# Fitting a nanobody to a DUF4160 protein

The surface in question is a short loop and the helix beside it, on a DUF4160 domain-containing protein from Gammaproteobacteria. Acidic and hydrophobic side chains sit close together in both. Our binder is a 122-residue nanobody, and each step makes one or two substitutions in the best design so far. Nothing here is measured: the structures come from a prediction model, and every effect on binding is a call based on how that model rates the interface.

The target: MPEILKKLLGLKFVMYYLDNDSHNRPHVHVEYGEHRASIAIDDIELLAGYLPAKKLVKAEKYIEQHKSELLNEWNKAVKGVTIKRVN

The starting nanobody: QVQLQESGGGLVQAGGSLRLSCAASGRTSSIKTMGWFRQAPGKEREFVAAVHLSNGRTYNADSVKGRFTISRDNAKNTVSLQMNSLKPEDTAVYYCAASNKNWLLESLYDYWGQGTQVTVSS

Predicted structure:
Amino acid sequence: MPEILKKLLGLKFVMYYLDNDSHNRPHVHVEYGEHRASIAIDDIELLAGYLPAKKLVKAEKYIEQHKSELLNEWNKAVKGVTIKRVN
Amino acid sequence: QVQLQESGGGLVQAGGSLRLSCAASGRTSSIKTMGWFRQAPGKEREFVAAVHLSNGRTYNADSVKGRFTISRDNAKNTVSLQMNSLKPEDTAVYYCAASNKNWLLESLYDYWGQGTQVTVSS
Repeated sequence: MPEILKKLLGLKFVMYYLDNDSHNRPHVHVEYGEHRASIAIDDIELLAGYLPAKKLVKAEKYIEQHKSELLNEWNKAVKGVTIKRVN
Repeated sequence: QVQLQESGGGLVQAGGSLRLSCAASGRTSSIKTMGWFRQAPGKEREFVAAVHLSNGRTYNADSVKGRFTISRDNAKNTVSLQMNSLKPEDTAVYYCAASNKNWLLESLYDYWGQGTQVTVSS
């Protein structure tokens, strides 16, 4: 069950509850139109998928700026605790 | 440690072409992204193109899309930027950059070349 953490100019930052199996790393899913990407929170590495260059850079910048908040929400999501929007 | 050396810059007429190369040396086995940035006089450095070496996926800035092509040669230690249909606005110092991770954000690149001047005359 995805939760929308942030919307930013067409980008959606989402987490799925109990999603710790796919990549073995804390991550966030970023959607832009039909494009989807998974990005590690701790080192901002693109793990899977694709975003156009301008949007990927914007997503990376957002994650860099909100790393601790996103990690906190990740830890809640993998335990099934309700997560909330990240400013 | 990784060292990057650009080559191929120079003076070219508008509408012409240049091919830039970037050779990486040192501890290159961990490099996952190589790319190009440029800086024109009085402007901030801007992203041009990059390639993720693990999957070959390429990225281009909108301003050069369709005109510039980044490619990786088979040795994995060299990337090239083919620049076609050059415009005076493409005049800049072009920098090669590399990272141990798959990302595009400028602040996250670990290694930078010295730069090579590209000048496009009208």

Numbering runs sequentially along each chain, rather than by an antibody scheme.

Step 1. We begin with p.His52Phe/p.Ser107Ile, in the binder's CDR2 and CDR3 loops respectively. Neither old residue has contacts to describe, because the starting nanobody cannot be placed reliably on the target. Predicted affinity is higher, and both substitutions are kept. A defined complex appears, with Phe52 resting against the target's Leu46 and Ile107 finding no consistent partner. An aromatic ring on a leucine is a plausible hydrophobic anchor, but the two effects cannot be separated.

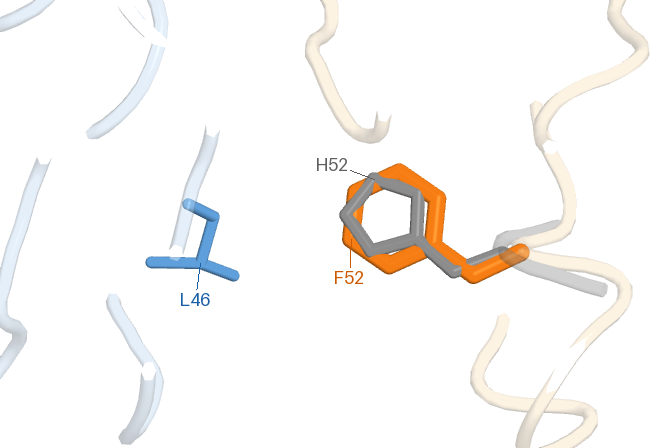
The substitution p.His52Phe beside target Leu46, with the old side chain gray, the new one orange and target residues blue. Dashes in these pictures mark polar contacts in a single prediction; the description keeps to bonds found in a majority of the models.

Step 2. Two CDR3 residues change in p.Asn102Tyr/p.Leu104Tyr. The backbone of Asn102 hydrogen-bonds to the target's Glu45 and to the main chain of its Leu46. Leu104 nestles against Ala53, Leu56 and Val57 on the target helix, while its backbone bonds to Glu60. This variant is expected to be a much weaker binder and is dropped. It has no dependable placement. A large, polar-tipped ring may not fit where Leu104 sits, though either tyrosine could be responsible.

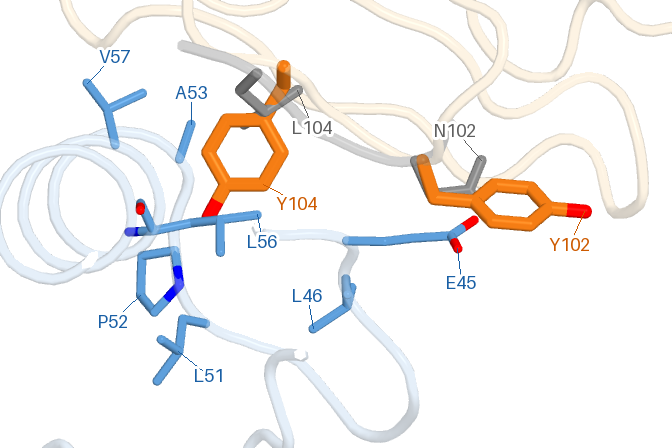
The pair p.Asn102Tyr/p.Leu104Tyr overlaid on the earlier pose, near target Glu45, Leu46, Ala53, Leu56 and Val57.

Step 3. Next comes p.Asn102Lys alone, replacing the asparagine whose backbone holds the target's Glu45 and Leu46. The modelled interaction gets stronger, so the lysine stays. Both hydrogen bonds survive, and the residue now also leans on Leu46. A positive charge may suit this acidic loop, although Lys102 forms no salt bridge.

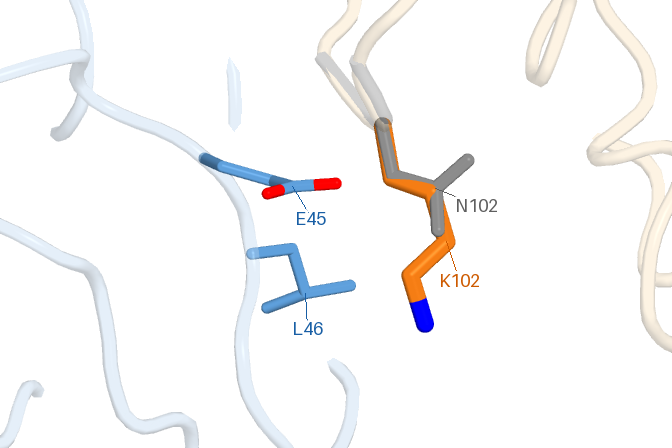
Position 102 with p.Asn102Lys, next to target Glu45 and Leu46.

Step 4. In p.Tyr59Phe/p.Lys102Asp, a CDR2 tyrosine lying against the target's Tyr50, Ala53 and Leu56 loses its hydroxyl, and the lysine at Glu45 and Leu46 reverses its charge. Predicted affinity is far lower, and neither substitution is kept. The model no longer settles on a complex. Aspartate could be repelled by the target's Glu45, but the missing hydroxyl may matter too.

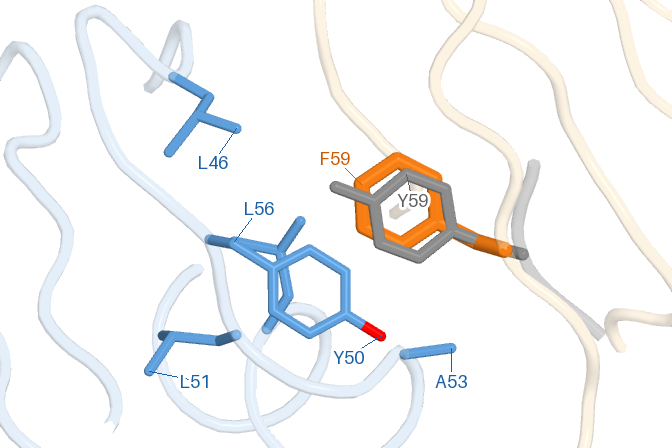
A view of p.Tyr59Phe among target Leu46, Tyr50, Ala53 and Leu56.

Step 5. The pair p.Trp103Tyr/p.Ile107Ser shrinks a CDR3 tryptophan that lies on the target's Asp43, and returns position 107, which has no regular contact, to serine. The result is expected to be a stronger binder and becomes the best design so far. Tyr103 only brushes the target's Asp43, Ile44, Glu45 and Glu60, while Ser107 hydrogen-bonds to Glu64. The binder's Lys101 loses a salt bridge to Glu45, but also escapes the like charge of the target's Arg25. More polar side chains may suit these acidic surroundings, though neither substitution can claim the gain alone.

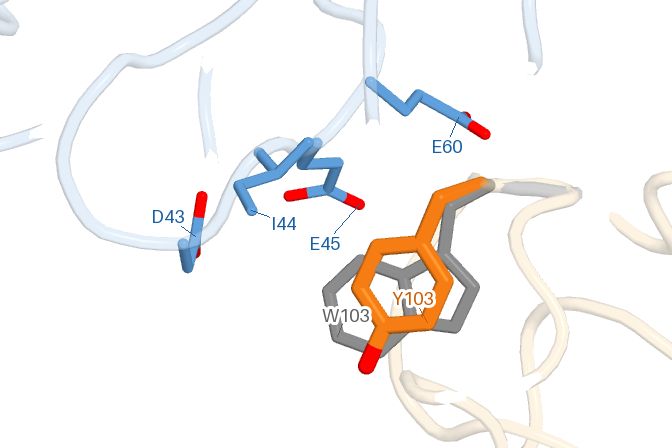
Target Asp43, Ile44, Glu45 and Glu60 around p.Trp103Tyr.

Step 6. With p.Lys102Asn, the residue bonded through its backbone to the target's Glu45 and Leu46 reverts to the original. Predicted affinity is about the same, and Lys102 remains. Asparagine makes both bonds; elsewhere, the binder's Leu105 gains contact with target Glu64, and its Lys101 is again close to target Arg25. Lysine's earlier advantage seems to depend on its neighbors.

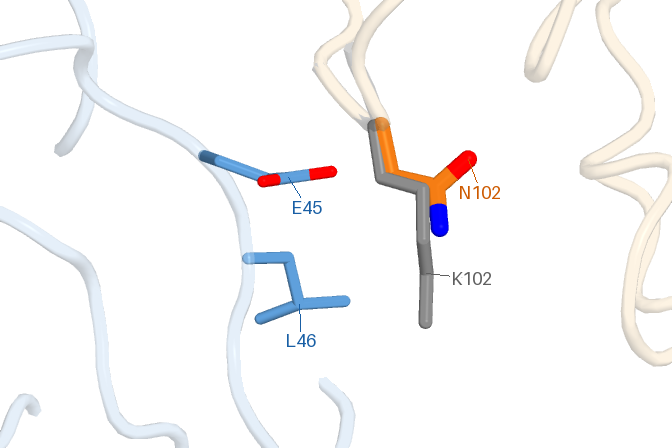
The substitution p.Lys102Asn alongside target Glu45 and Leu46.

Step 7. Two hydrophobic contacts change in p.Phe52Leu/p.Leu104Met: Phe52 covers the target's Leu46, and Leu104 meets its Ala53, Leu56 and Val57. The modelled interaction gets much weaker, and the pair is discarded. Leu52 hardly reaches Leu46. Met104 keeps the backbone bond to Glu60 but packs only against Leu56. The binder's Tyr103 gains contact with target Ile44, and Lys101 nears target Arg25. Poorer packing at both substituted sites is the likely cost, in unknown shares.

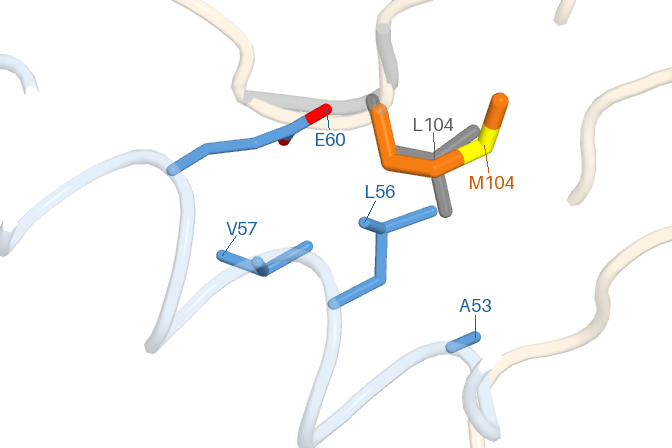
Position 104 with p.Leu104Met, facing target Ala53, Leu56, Val57 and Glu60.

Step 8. Larger side chains arrive with p.Phe52Trp/p.Leu105Phe. Phe52 sits on the target's Leu46, while Leu105, in CDR3, lies along Glu60 and Lys61 and bonds to Glu60 through its backbone. A much weaker binder is expected, so both old residues stay. No convincing pose emerges, perhaps because one or both rings need more room than the surface offers.

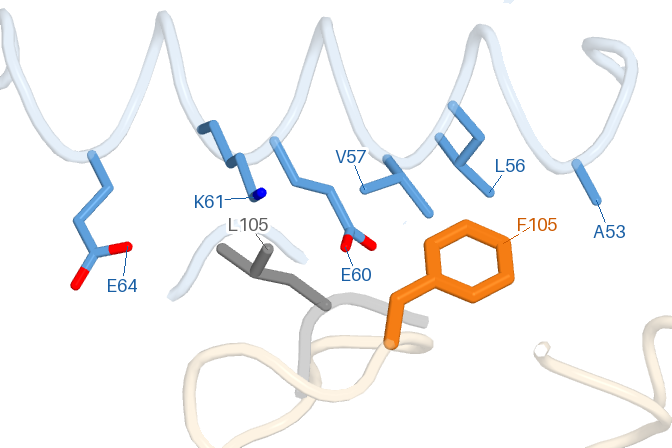
The substitution p.Leu105Phe by target Val57, Glu60, Lys61 and Glu64.

Step 9. In p.Tyr59Gln/p.Ser107Asp, the binder swaps out the ring that touches the target's Tyr50, Ala53 and Leu56, along with the serine bonded to Glu64. Predicted affinity falls sharply, and the variant is set aside. Its position on the target becomes uncertain. Glutamine offers less hydrophobic surface, and aspartate would put a negative charge beside Glu64; either could account for the loss.

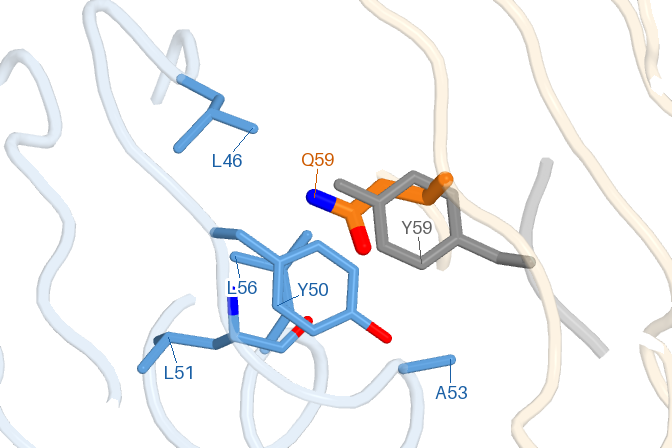
Target Tyr50, Leu51, Ala53 and Leu56 around p.Tyr59Gln.

Step 10. The pair p.Tyr103Leu/p.Leu104Gly replaces a tyrosine that grazes the target's loop and Glu60, and a leucine seated on its Ala53, Leu56 and Val57. The modelled interaction is far weaker, and neither is carried forward. The binder has no clear resting place. Glycine removes the packing side chain and loosens the backbone, a plausible cause, though Leu103 is not tested alone.

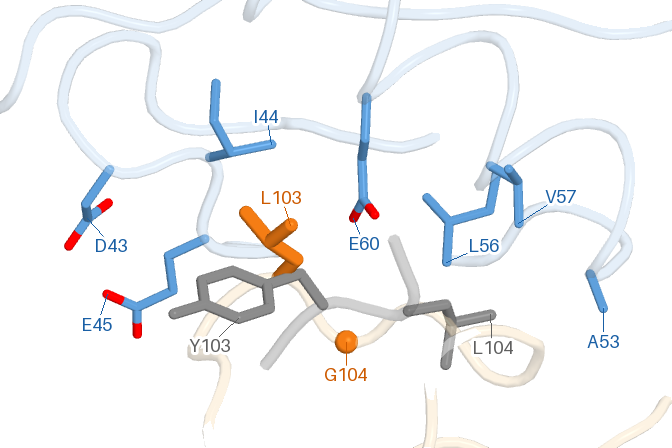
The pair p.Tyr103Leu/p.Leu104Gly with target Asp43 to Glu45, Ala53, Leu56, Val57 and Glu60.

Step 11. Two tyrosines enter with p.Lys102Tyr/p.Leu105Tyr. Lys102 bonds to the target's Glu45 and Leu46, and Leu105 rests on its Glu60 and Lys61. This design is expected to bind much more weakly and is dropped. With no reliable complex to inspect, we can only guess that the added bulk disturbs how CDR3 lies across loop and helix.

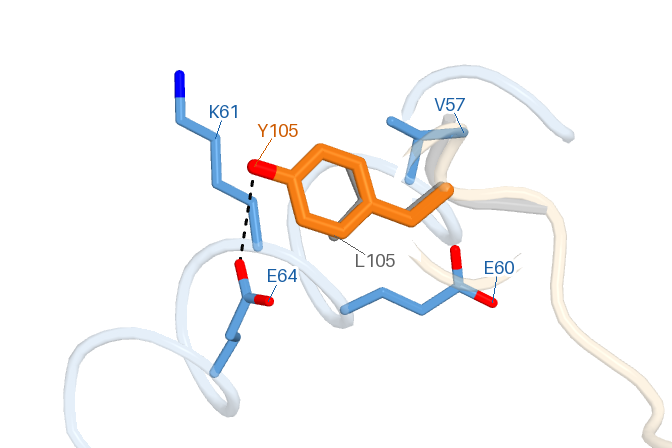
A view of p.Leu105Tyr near target Val57, Glu60, Lys61 and Glu64.

Step 12. On its own, p.Leu104Phe puts a ring in place of the leucine touching the target's Ala53, Leu56 and Val57. Predicted affinity is much lower, so Leu104 stays. This single substitution is enough to leave the pose unresolved. Since both residues are hydrophobic, the patch probably selects for size and shape as well.

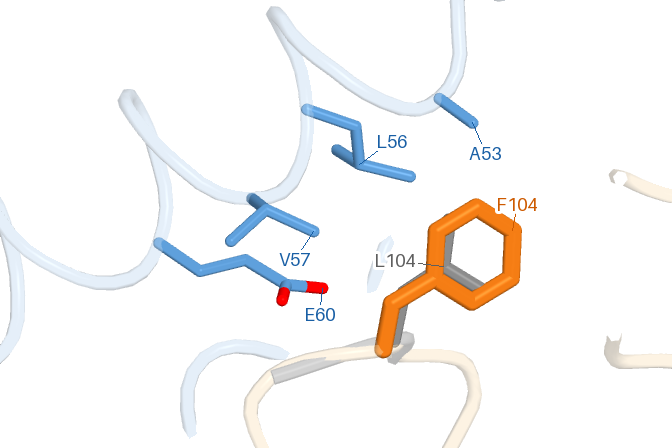
The substitution p.Leu104Phe facing target Ala53, Leu56, Val57 and Glu60.

Step 13. With p.Tyr59Trp/p.Lys102Tyr, the ring on the target's Tyr50, Ala53 and Leu56 grows, and the residue bonded to Glu45 and Leu46 turns aromatic. The modelled interaction gets weaker, and the pair is not kept. Trp59 retains the old contacts, adds the target's Leu46 and bonds to the backbone of Leu51. Tyr102 keeps both bonds and packs against Glu45, while the binder's Arg57 bonds to the backbone of target Gly49. These added contacts do not explain the decline.

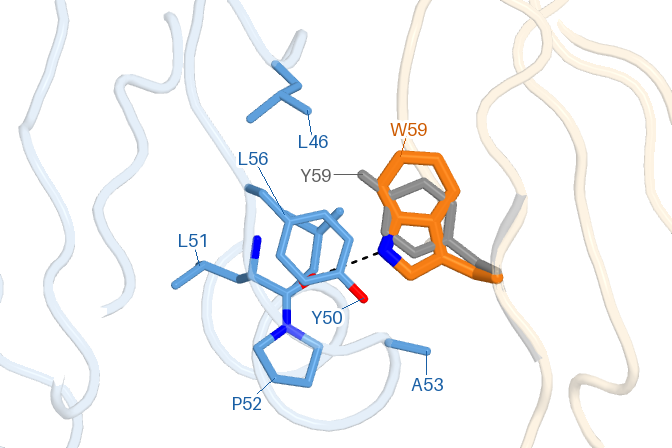
Position 59 with p.Tyr59Trp, among target Leu46, Tyr50, Leu51, Ala53 and Leu56.

Step 14. The substitution p.Lys102Ile places a branched, hydrophobic residue where the backbone meets the target's Glu45 and Leu46. A far weaker binder is expected, and lysine is retained. Ile102 preserves both bonds and packs on Leu46. The binder's Lys101 approaches target Arg25, but that also happens in step 6 at no apparent cost. The contacts give no clear reason; this position may simply prefer a polar, nonacidic side chain.

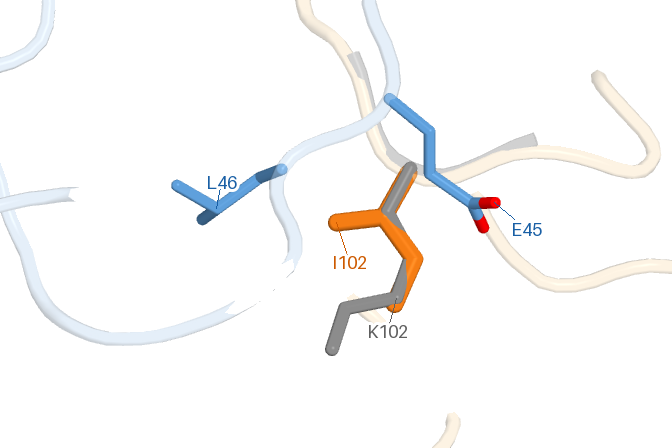
Target Glu45 and Leu46 beside p.Lys102Ile.

Step 15. In p.Tyr103Arg, arginine replaces the tyrosine that skims the target's Asp43, Ile44, Glu45 and Glu60. Predicted affinity is higher, making this the best design so far. Arg103 hydrogen-bonds to the backbone of Asp43, while the binder's Lys102 gives up its bond to Glu45. A long, positively charged donor probably suits this acidic corner better than a loosely held ring.

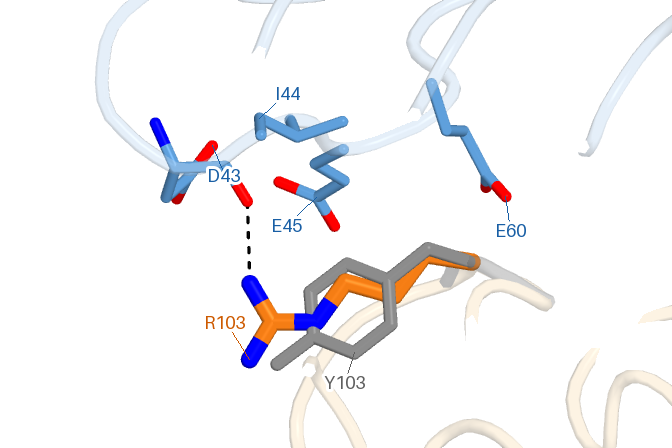
The substitution p.Tyr103Arg near target Asp43, Ile44, Glu45 and Glu60.

Step 16. Both helix-facing leucines change in p.Leu104Val/p.Leu105Tyr. The first touches the target's Ala53, Leu56 and Val57, the second its Glu60 and Lys61. The modelled interaction weakens greatly, and the leucines stay. Both backbone bonds to Glu60 persist and Tyr105 keeps the old contacts, but Val104 no longer reaches Ala53. Valine may be too short, although the tyrosine could share the blame.

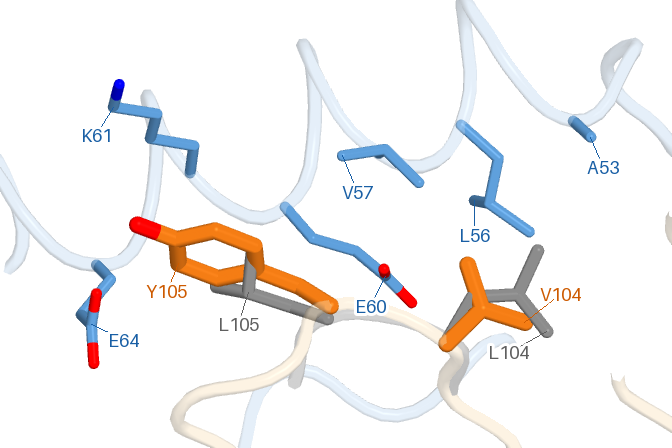
The pair p.Leu104Val/p.Leu105Tyr along the target helix from Ala53 to Glu64.

Step 17. With p.Leu104Asp, an acid replaces the leucine against the target's Ala53, Leu56 and Val57. Predicted affinity is far lower, and the substitution is rejected. The model cannot dock this variant with any certainty. A charge on a hydrophobic patch, close to the target's Glu60, would likely bring both a desolvation cost and repulsion.

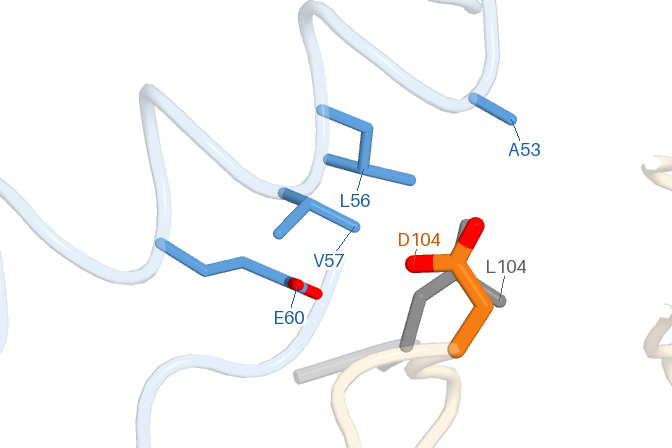
The substitution p.Leu104Asp overlaid on the earlier pose, by target Ala53, Leu56, Val57 and Glu60.

The best design overall comes from step 15. It differs from the start by p.His52Phe/p.Asn102Lys/p.Trp103Arg, has a confidently modelled interface and is expected to be a much stronger binder.

Its sequence: QVQLQESGGGLVQAGGSLRLSCAASGRTSSIKTMGWFRQAPGKEREFVAAVFLSNGRTYNADSVKGRFTISRDNAKNTVSLQMNSLKPEDTAVYYCAASNKKRLLESLYDYWGQGTQVTVSS

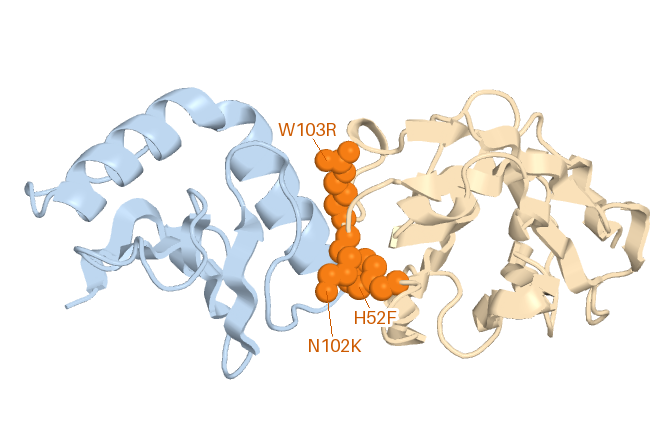
The final complex, with the target pale blue, the binder pale orange and side chains that differ from the start as orange spheres.

So what does this target want? On its helix, the predictions favor leucine at binder position 104, covering Ala53, Leu56 and Val57. Phenylalanine and aspartate each fare badly there alone, as does every pair that alters it. The backbones of binder Leu104 and Leu105 hold target Glu60, and Ser107 bonds to Glu64. From CDR2, Phe52 covers target Leu46, and Tyr59 lies on Tyr50, Ala53 and Leu56. Leu105, Phe52 and Tyr59 look worth keeping, although their replacements appear only in pairs.

At the acidic loop, the predictions favor polar, mostly positive side chains: arginine at binder position 103, and lysine or asparagine at 102, whose backbone pairs with target Leu46. The binder's Lys32 and Lys101 form salt bridges with target Glu45 and Asp43 respectively, while its Arg57 and Leu108 pack against Tyr50 and Ile44. The predictions argue against isoleucine at 102, bulky rings at 104 and probably 105, and new acidic residues on the CDR3 face that meets this already acidic surface.